# Minibinder design against a Chloroflexota DUF2505 protein

The target is a DUF2505 domain-containing protein from a Chloroflexota bacterium, possibly just one domain of it.

Target sequence: MFLRAYVELHLPIAKVEEALLRTPAEWIPRLASSAEEHGDQLLAEVGFPVSALQLGKRVEIELGPAVRTPGRTWLPVSWRATGPGGIFPTLEGELEVAALGPHLTQLGLSARYKPPFGLLGESLDRALLHRVAEATVRDFVERVASALRQRRVAA

Starting binder sequence: DEEKLRRKARKGFRRLYRKEDPDMTDRELRYNFRHAYRYVRYQYPDIDDISEIVKYLRDYFFRV

Predicted structure:
């Protein structure tokens, strides 16, 4: 399932690129937490036993090499489940920054959401899956944006 | 005139979108068009050819 979300940052693109690419430690843990929260919510709503899923960290965020062009940069991002394969949702996509003005930058995420393997052969509520996937992608963008907005930039 | 240009670009984007991702809703189309169009108009402000604008919308949206 492909989804997209965008926010706008009142920062020049160079500042957004610097914050995103040079200090991933400031936003990666927020994405991992978000992924675990939304994944746990999906599994609970479909009746999957959640107690077994609250032991330790289940998601690692992986970054690929950035692709940089004038006015636009892509950063491949995915999460990999660390527990038993196929029982937790995953995401694969790209963060993108794009210039909309000298002090205005668009931050976006375009991603494929992959539901847990155990849910693929069952009668899934498509509206539920779409709602959770959309909330996950939107929350990712907002958490990255929040981290970038809170960053102090030396004058 | 800018409103006419935007309306024509949206029609071209809708046709492209139905071909590339038929499951996308009208709400998602309007949302995605708004963000793509803002980028294209900022990056290519002097282009008034609909075919070129739709090409750049495709490049932005479908990563081509």
């Amino acid at each position: 399932m492909f989804l997209r979300a965008y926010v706008e940052l009142h920062l020049p693109i160079a500042k957004v690129e610097e914050a995103l690419l040079r200090t991933p430690a400031e936003w990666i843990p927020r994405l991992a937490s978000s992924a675990e929260e939304h994944g746990d919510q999906l599994l609970a709503e479909v009746g999957f036993p959640v107690s077994a899923l609250q032991l330790g960290k289940r998601v690692e965020i992986e970054l690929g090499p950035a692709v940089r062009t004038p006015g636009r940069t892509w950063l491949p991002v995915s999460w990999r489940a660390t527990g038993p394969g196929g029982i937790f949702p995953t995401l694969e996509g790209e963060l993108e920054v794009a210039a909309l003005g000298p002090h205005l930058t668009q931050l976006g995420l375009s991603a494929r959401y992959k539901p847990p393997f155990g849910l693929l052969g069952e009668s899934l509520d498509r509206a539920l899956l779409h709602r959770v996937a959309e909330a996950t992608v939107r929350d990712f963008v907002e958490r990255v944006a929040s981290a970038l907005r809170q960053r102090r930039v030396a004058a | 005139d800018e409103e006419k240009l935007r309306r024509k670009a949206r029609k071209g984007f809708r046709r492209l979108y139905r071909k590339e991702d038929p499951d996308m809703t009208d709400r998602e189309l309007r949302y995605n068009f708004r963000h793509a169009y803002r980028y294209v108009r900022y990056q290519y402000p002097d282009i008034d050819d609909i075919s070129e604008i739709v090409k750049y919308l495709r490049d932005y949206f479908f990563r081509v």

All structures and binding effects described here are predicted by computation, not measured in a laboratory.

## Round 1: p.Arg27Lys, p.Asp59Asn, p.Phe61His

These three swaps are predicted to leave binding about the same, so the starting design remains the incumbent, the best so far. In the binder's second helix, Lys27 drops the salt bridge that arginine makes with target Glu134. In the third helix, Asn59 only grazes target Arg72, as aspartate does, and His61 rests against target Arg4 without phenylalanine's backbone hydrogen bond. The Glu134 bridge from position 27 appears dispensable.

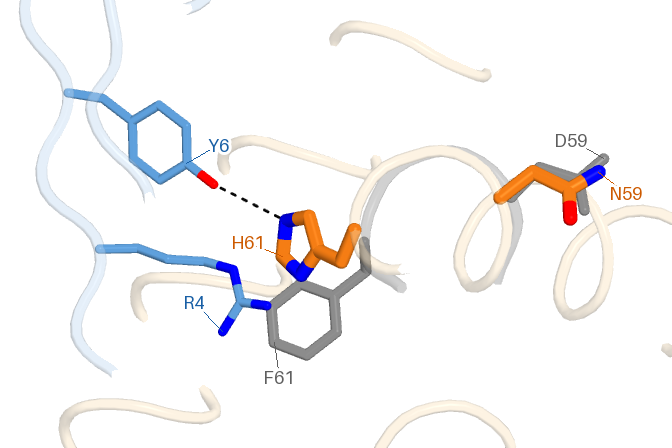
The swaps p.Phe61His and p.Asp59Asn with target Arg4 and Tyr6, showing old side chains in gray, new ones in orange and target residues in blue. In every panel, a dashed line is a polar contact in that particular model; the text follows the consensus of the predictions, so the two can differ.

## Round 2: p.Arg38Ser, p.Tyr60Val

This pair is predicted to impair binding severely. In the incumbent, second-helix Arg38 forms a salt bridge with target Glu8 and lies against Leu100, while third-helix Tyr60 leans on target Arg72 and hydrogen-bonds to Gln106. The variant has no reliably modelled placement. Both replacements are probably too short to keep these contacts, though either could be responsible.

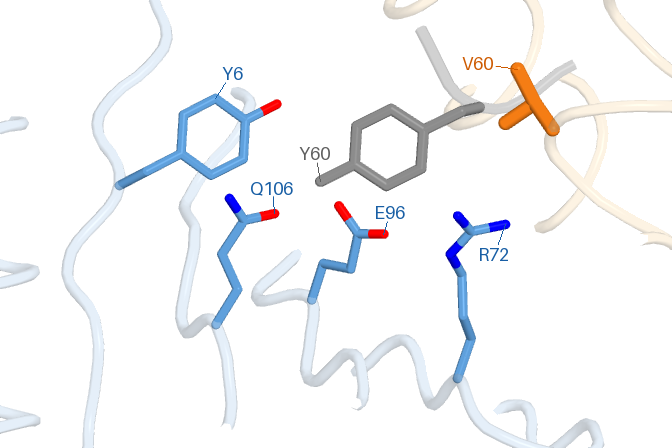
The swap p.Tyr60Val with target Tyr6, Arg72, Glu96 and Gln106.

## Round 3: p.Asn32Ala, p.Tyr42Phe

A large loss of binding is predicted for these second-helix swaps. Binder Asn32 normally touches target Arg4, and binder Tyr42 covers the target strand at Ala99, Leu100 and Gly101. The variant's position is uncertain. It lacks an amide and a hydroxyl, but the incumbent's contacts do not reveal which matters.

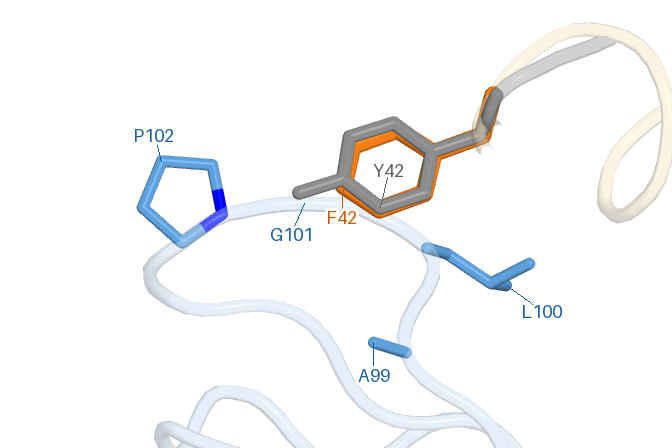
The swap p.Tyr42Phe, laid onto the incumbent's pose, with target Ala99, Leu100, Gly101 and Pro102.

## Round 4: p.Tyr42Leu, p.Tyr60Gln, p.Arg63Tyr

Together, these swaps are predicted to impair binding greatly. They remove the binder's aromatic rings beside target Leu100 and Arg72, along with the salt bridge from Arg63, in the binder's tail, to target Glu94. No dependable complex emerges, and with several sites disturbed no single swap can be blamed.

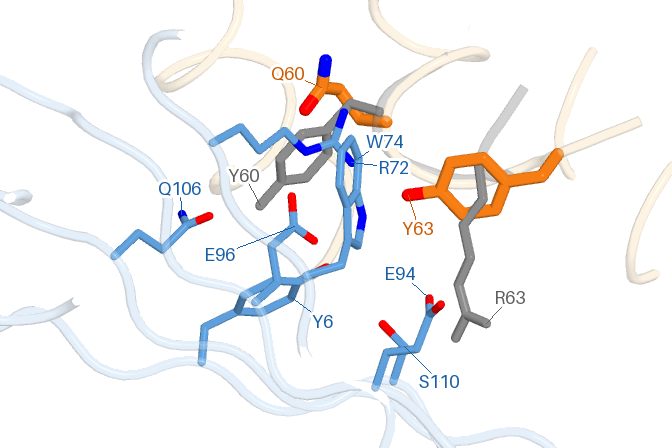
The swaps p.Arg63Tyr and p.Tyr60Gln, laid onto the incumbent's pose, with target residues including Arg72, Glu94, Glu96 and Gln106.

## Round 5: p.Arg38Lys, p.Arg63Gly

Predicted binding falls sharply with this pair. Binder Lys38 keeps a positive charge that could pair with target Glu8, whereas Gly63 has no side chain to offer target Glu94 and makes the tail more flexible. Glycine is the more drastic change, but the variant cannot be placed well enough to confirm a cause.

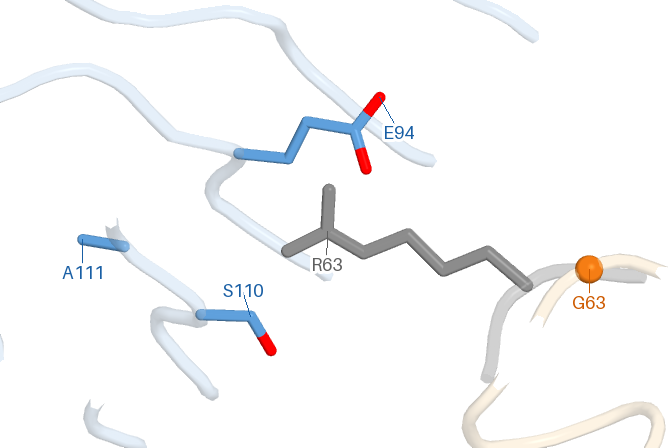
The swap p.Arg63Gly, laid onto the incumbent's pose, with target Glu94, Ser110 and Ala111.

## Round 6: p.Tyr60Trp, p.Arg63Ile

These swaps are predicted to impair binding heavily. Binder Trp60 puts a larger ring where tyrosine meets target Arg72 and Gln106, without the hydroxyl, and Ile63 cannot form a salt bridge with target Glu94. Crowding or lost polar contacts may be involved, although the binding geometry is unresolved.

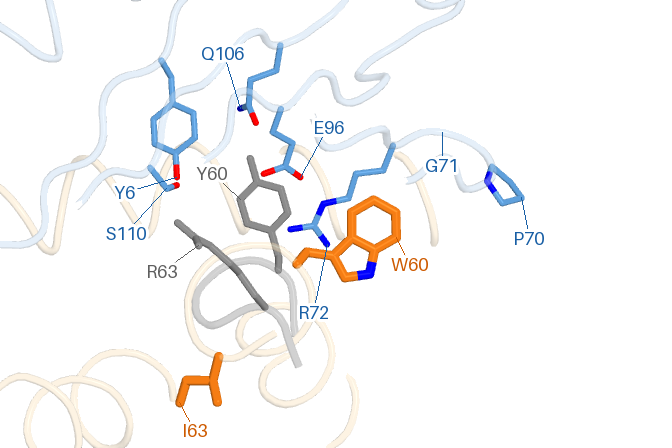
The swaps p.Tyr60Trp and p.Arg63Ile, laid onto the incumbent's pose, with target residues including Tyr6, Arg72, Glu96 and Gln106.

## Round 7: p.Arg38Pro, p.Gln43Tyr, p.Phe61Tyr

The prediction for this trio is much weaker binding. Pro38 removes the charge facing target Glu8 and may distort the binder's second helix. Tyr43 replaces a glutamine that hydrogen-bonds to the backbone of target Ala99, and Tyr61 adds a hydroxyl to the ring beside target Arg4. Proline is a natural suspect, but there is no trustworthy pose to check.

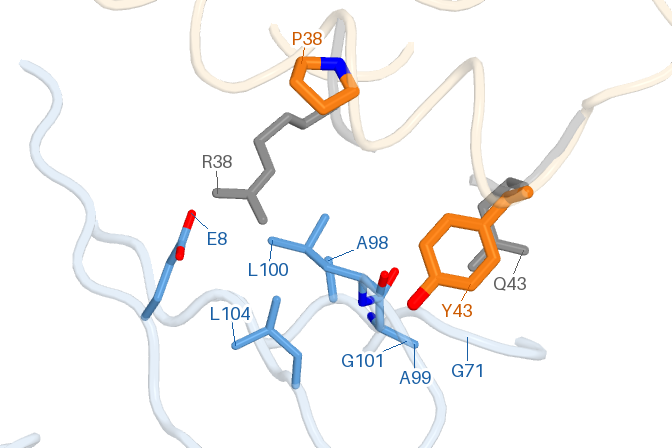
The swaps p.Gln43Tyr and p.Arg38Pro, laid onto the incumbent's pose, with target residues including Glu8, Ala99 and Leu100.

## Round 8: p.Asp23Tyr, p.Arg38Lys

This pair is predicted to improve binding, and both swaps enter the incumbent. Binder Lys38 preserves the salt bridge to target Glu8 and the contact with Leu100, and now also lies along Glu8. Position 23, in the loop before the second helix, makes no lasting target contact with either side chain. Elsewhere, binder Tyr31 gains contact with target Arg138.

The credit cannot be divided between the swaps. Since Lys38 is acceptable here, however, Gly63 becomes the likelier cause of the loss in round 5.

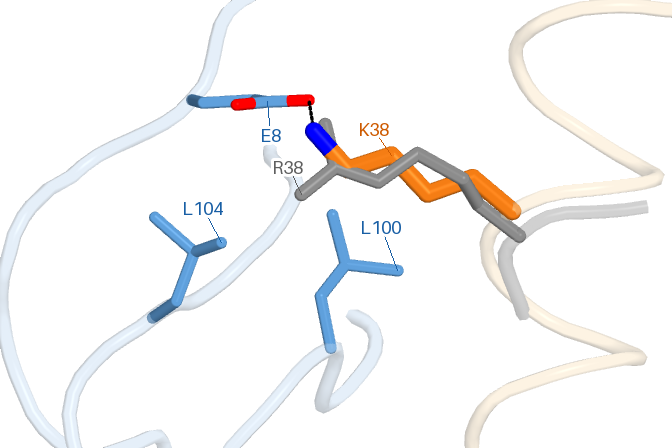
The swap p.Arg38Lys with target Glu8, Leu100 and Leu104.

## Round 9: p.Met24Ala, p.Tyr60Arg, p.Phe61His

These swaps are predicted to improve binding, and all three are carried forward. Binder Arg60 keeps the hydrogen bond to target Gln106 and adds a salt bridge with Glu96, while its backbone hydrogen bond moves from target Arg72 to Arg4. Reaching the acid may offset having a like charge near Arg72. Binder His61 retains the Arg4 contacts and also meets target Tyr6, both nestling against it and hydrogen-bonding to it. Since His61 brings no net gain in round 1, any benefit probably depends on its surroundings.

In the binder's loop, Ala24 goes from no lasting contact to brushing target His130, Asp21 gains a hydrogen bond to His130, and Tyr23 settles against target Arg126 and Ala127. Binder Arg27 loses both its bridge to target Glu134 and its proximity to the like-charged Arg138, and binder Tyr31 leaves target Ala5.

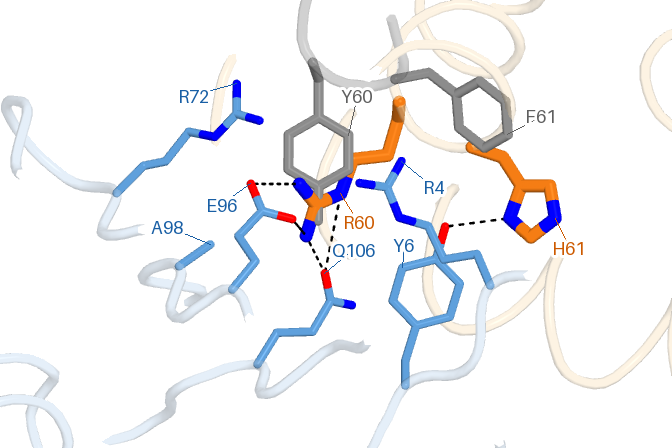
The swaps p.Tyr60Arg and p.Phe61His with target residues including Arg4, Tyr6, Arg72, Glu96 and Gln106.

## Round 10: p.Asp21Glu, p.Glu28Pro, p.Tyr42His

This combination is predicted to impair binding markedly. Binder Glu21 and Pro28 both lose hydrogen bonds to target His130, though Pro28 still touches Glu134. His42 hydrogen-bonds to the backbone of target Leu100 but no longer covers Ala99 and Gly101. The binder shifts, and its His61 stops resting on target Tyr6. Weakening both ends of the second helix may explain the movement.

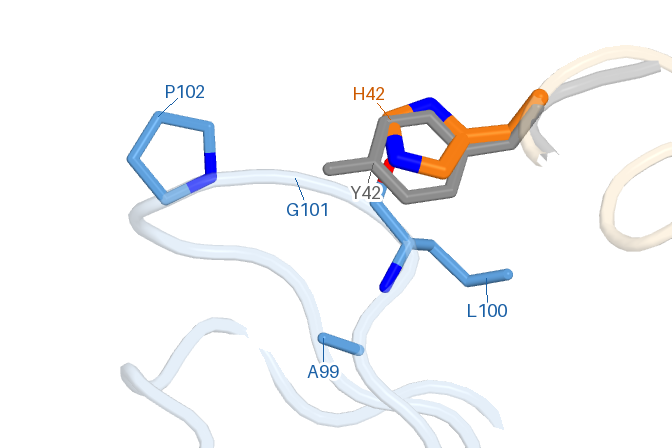
The swap p.Tyr42His with target Ala99, Leu100, Gly101 and Pro102.

## Round 11: p.Glu28Ala, p.Lys38Asp, p.Arg63Trp

Far weaker binding is predicted for these swaps. Binder Ala28 has no side-chain group to hydrogen-bond with target His130, and Asp38 puts a negative charge where lysine pairs with target Glu8. Trp63 replaces an arginine whose contact is now a backbone hydrogen bond with target Arg4. Repulsion from Glu8 is plausible, but the variant's placement is too uncertain to show it.

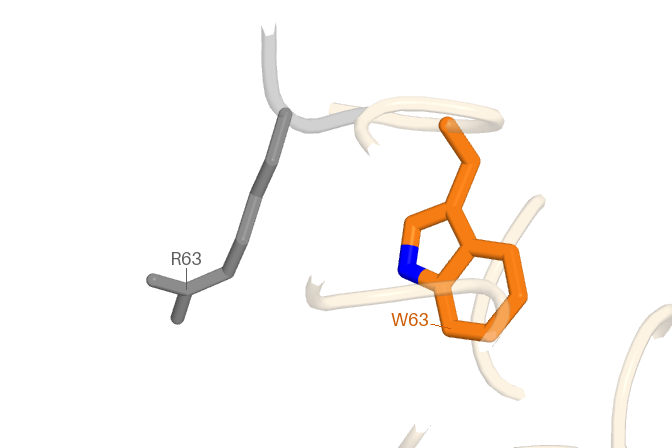
The swap p.Arg63Trp, laid onto the incumbent's pose, with no target residue close enough to draw.

## Round 12: p.Tyr23Asp, p.Lys38Arg, p.Ile47Thr

These swaps are predicted to impair binding substantially. Binder Asp23 still touches target His130 but gives up tyrosine's reach to Arg126 and Ala127. Arg38 keeps the bridge to target Glu8 and loses Leu100, while loop position 47 stays out of contact. Binder Asn32 and His61 lose packing against target Tyr6, and binder Arg60 loses its backbone bond to target Arg4. Binder Arg63 regains target Glu94, evidently without compensating. The result supports keeping the round 8 pair, although Thr47 could contribute.

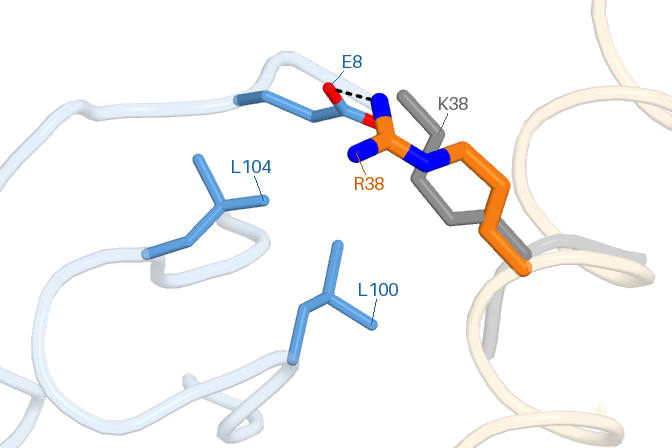
The swap p.Lys38Arg with target Glu8, Leu100 and Leu104.

## Round 13: p.Glu2Arg, p.Tyr31Arg, p.Tyr56Leu

This trio is predicted to improve binding and becomes part of the incumbent. In the binder's second helix, Tyr31 lies against target Tyr6 and hydrogen-bonds to its backbone. Arg31 instead forms a salt bridge with target Glu134 and runs alongside Arg138, despite their like charges. Engaging the acid that binder Arg27 no longer reaches is a plausible source of the gain. Positions 2 and 56, in the first and third helices, have no lasting target contact before or after, but indirect effects remain possible.

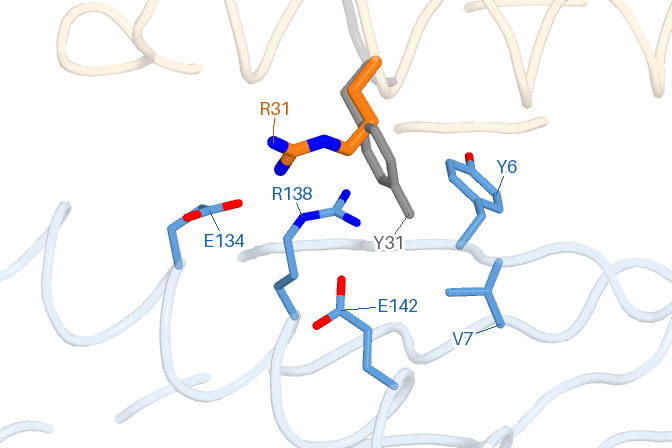
The swap p.Tyr31Arg with target Tyr6, Val7, Glu134, Arg138 and Glu142.

## Round 14: p.Glu20Leu, p.Thr25Ser

Predicted binding is essentially unchanged by this pair, and the incumbent stays. Binder position 20 ends the first helix and position 25 lies in the following loop. Neither holds the target before or after, which probably explains why even trading an acid for a hydrophobic residue matters little.

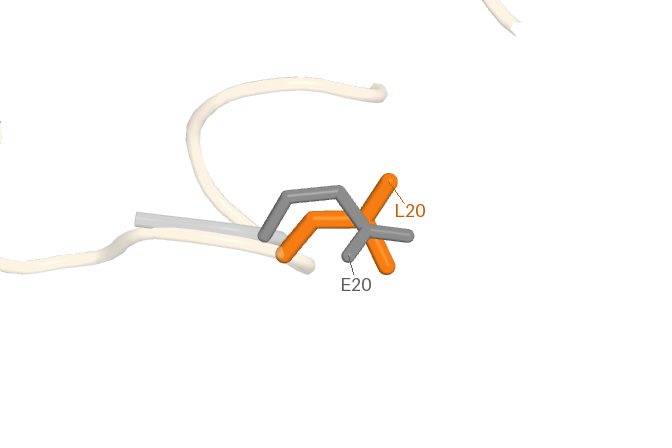
The swap p.Glu20Leu, with no target residue near enough to be shown.

## Round 15: p.Thr25Ser, p.Asp46Glu

These swaps are predicted to have no appreciable effect on binding, and neither is kept. Both are conservative changes in binder loops, preserving a hydroxyl and a negative charge respectively, and neither position makes sustained contact with the target in either form.

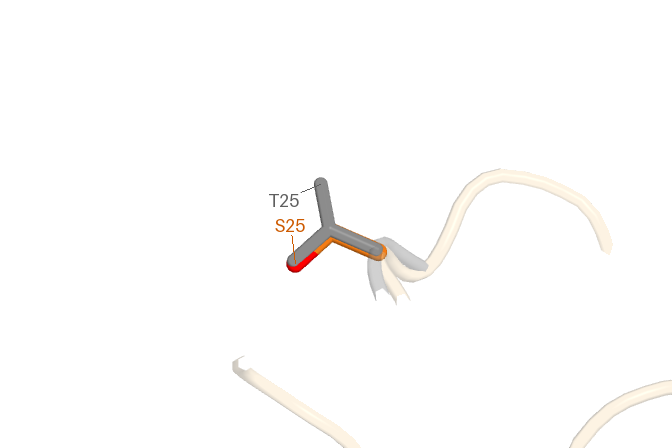
The swap p.Thr25Ser, with no target residue within drawing range.

## Round 16: p.Glu28Val, p.Asn32Met, p.Arg63Val

This set is predicted to impair binding severely. Binder Val28 loses the hydrogen bond to target His130 and only skims Glu134. Met32 still touches target Tyr6 but lacks asparagine's hydrogen bond to the backbone of target Arg4. Val63 also loses its backbone bond to Arg4, while binder Val64 picks up target Glu94. Nonpolar contact seems a poor substitute for these hydrogen bonds.

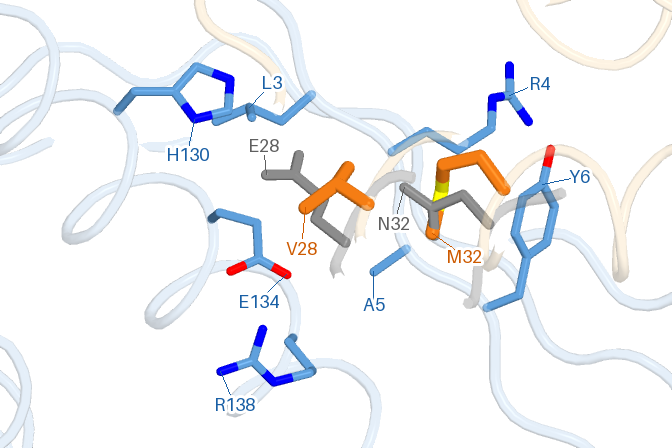
The swaps p.Asn32Met and p.Glu28Val with target residues including Arg4, Tyr6, His130 and Glu134.

## Round 17: p.Asp21Asn, p.Tyr42Val, p.His61Thr

These swaps are predicted to impair binding, though less drastically than the previous set. Binder Asn21 touches target His130 without aspartate's hydrogen bond, and Val42 retains only Leu100 of the target patch that tyrosine covers. Thr61 makes a backbone bond with target Arg4 but abandons Tyr6. Binder Asn32 also leaves Tyr6, and binder His35 loses its hydrogen bond to target Glu8. New contacts from binder Phe62 and Arg63 to target Phe2 and Trp74, respectively, apparently fall short of compensating.

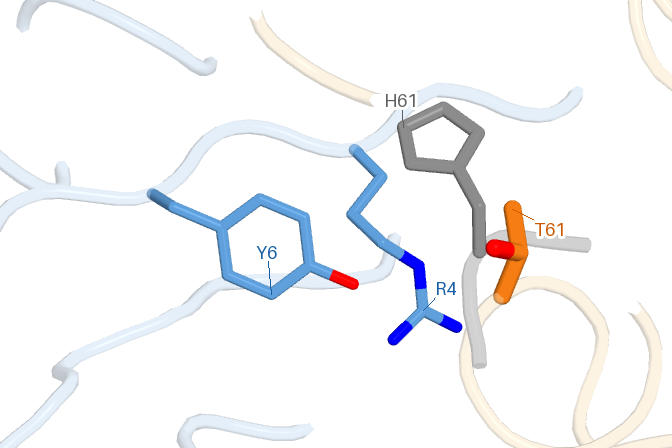
The swap p.His61Thr with target Arg4 and Tyr6.

## Round 18: p.Glu28Thr, p.Leu29Ile

Binding is predicted to hold roughly steady with this pair, which is not adopted. Binder Thr28 exchanges glutamate's hydrogen bond to target His130 for one to Glu134, and removes a negative charge next to that acid. Position 29 remains out of contact, and binder Asp21 moves snugly against His130. Given the losses that accompany proline, alanine and valine, position 28 may need a hydrogen-bonding side chain more than a charge.

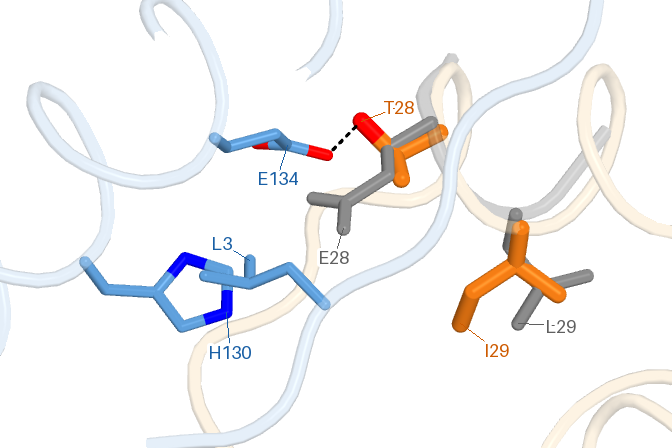
The swaps p.Glu28Thr and p.Leu29Ile with target Leu3, His130 and Glu134.

## Round 19: p.His35Val, p.Lys38Arg, p.His61Gln

A steep drop in binding is predicted for these swaps. Second-helix Val35 touches target Tyr6, Glu8 and Gln106 but loses histidine's hydrogen bonds with the latter two. Binder Arg38 keeps the Glu8 bridge and Leu100 contact, with less packing along Glu8. Gln61 bonds to the backbone of target Arg4 but leaves Tyr6, which gains a backbone bond from binder Arg60. Losing both histidines, each able to pack and hydrogen-bond, may explain the decline.

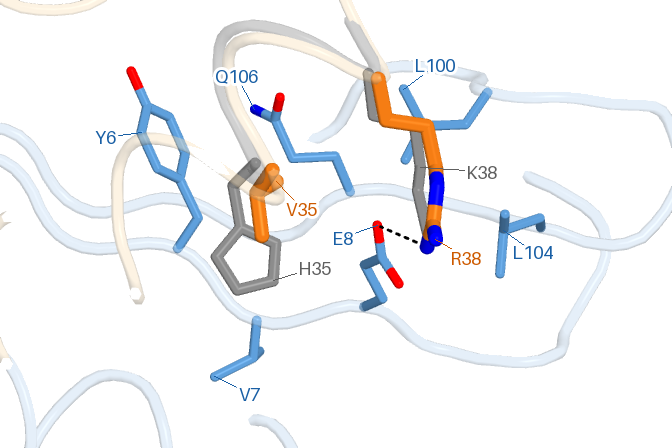
The swaps p.His35Val and p.Lys38Arg with target residues including Tyr6, Glu8, Leu100 and Gln106.

## The resulting design

The best design overall is the incumbent from round 13. It carries p.Glu2Arg, p.Asp23Tyr, p.Met24Ala, p.Tyr31Arg, p.Arg38Lys, p.Tyr56Leu, p.Tyr60Arg and p.Phe61His. It is predicted to bind far better than the starting design, and its interface is modelled with confidence.

Final binder sequence: DREKLRRKARKGFRRLYRKEDPYATDRELRRNFRHAYKYVRYQYPDIDDISEIVKLLRDRHFRV

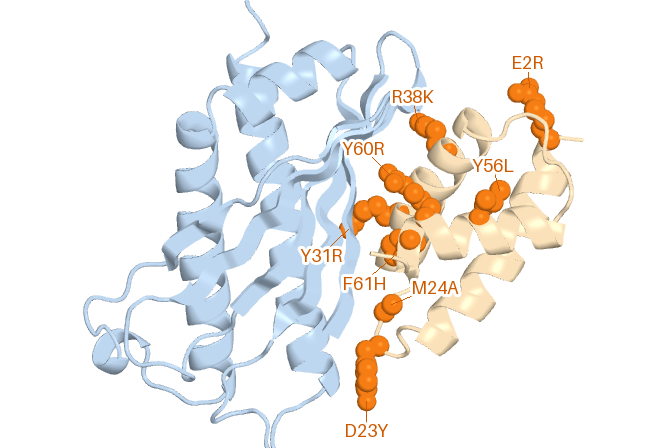
The whole final complex, with the target in pale blue, the binder in pale orange and side chains that differ from the start as orange spheres.

## What this target wants from a binder

The predictions favor long, positive side chains that reach the target's acids: binder Arg31 for Glu134, Lys38 for Glu8 and Arg60 for Glu96. Nearby target arginines seem tolerable when such a partner is available. These preferences are inferred, because no swap is tested alone.

On the target's strands, the predictions favor residues that combine packing with hydrogen bonding. Binder Asn32, His35 and His61 surround target Tyr6 while bonding to the Arg4 backbone, Glu8 and Tyr6, respectively. Binder Tyr39 and Tyr42 supply broad rings over the target stretch from Ala98 to Gly101. On the target's helical side, the favored arrangement is binder Tyr23 across Arg126, Ala127 and His130, binder Asp21 bonding to His130, and a hydrogen-bonding glutamate or threonine at binder position 28.

The predictions argue against proline in the binder's second helix, a short or acidic residue at 38, and nonpolar replacements at 28, 32 or 35. Every variant that replaces binder Tyr42 or Arg63 is predicted to bind less well, so both are best retained, although the final backbone contact of Arg63 does not explain a need for arginine. Binder positions 20, 25, 29 and 46 appear tolerant of the changes tried, with no predicted gain.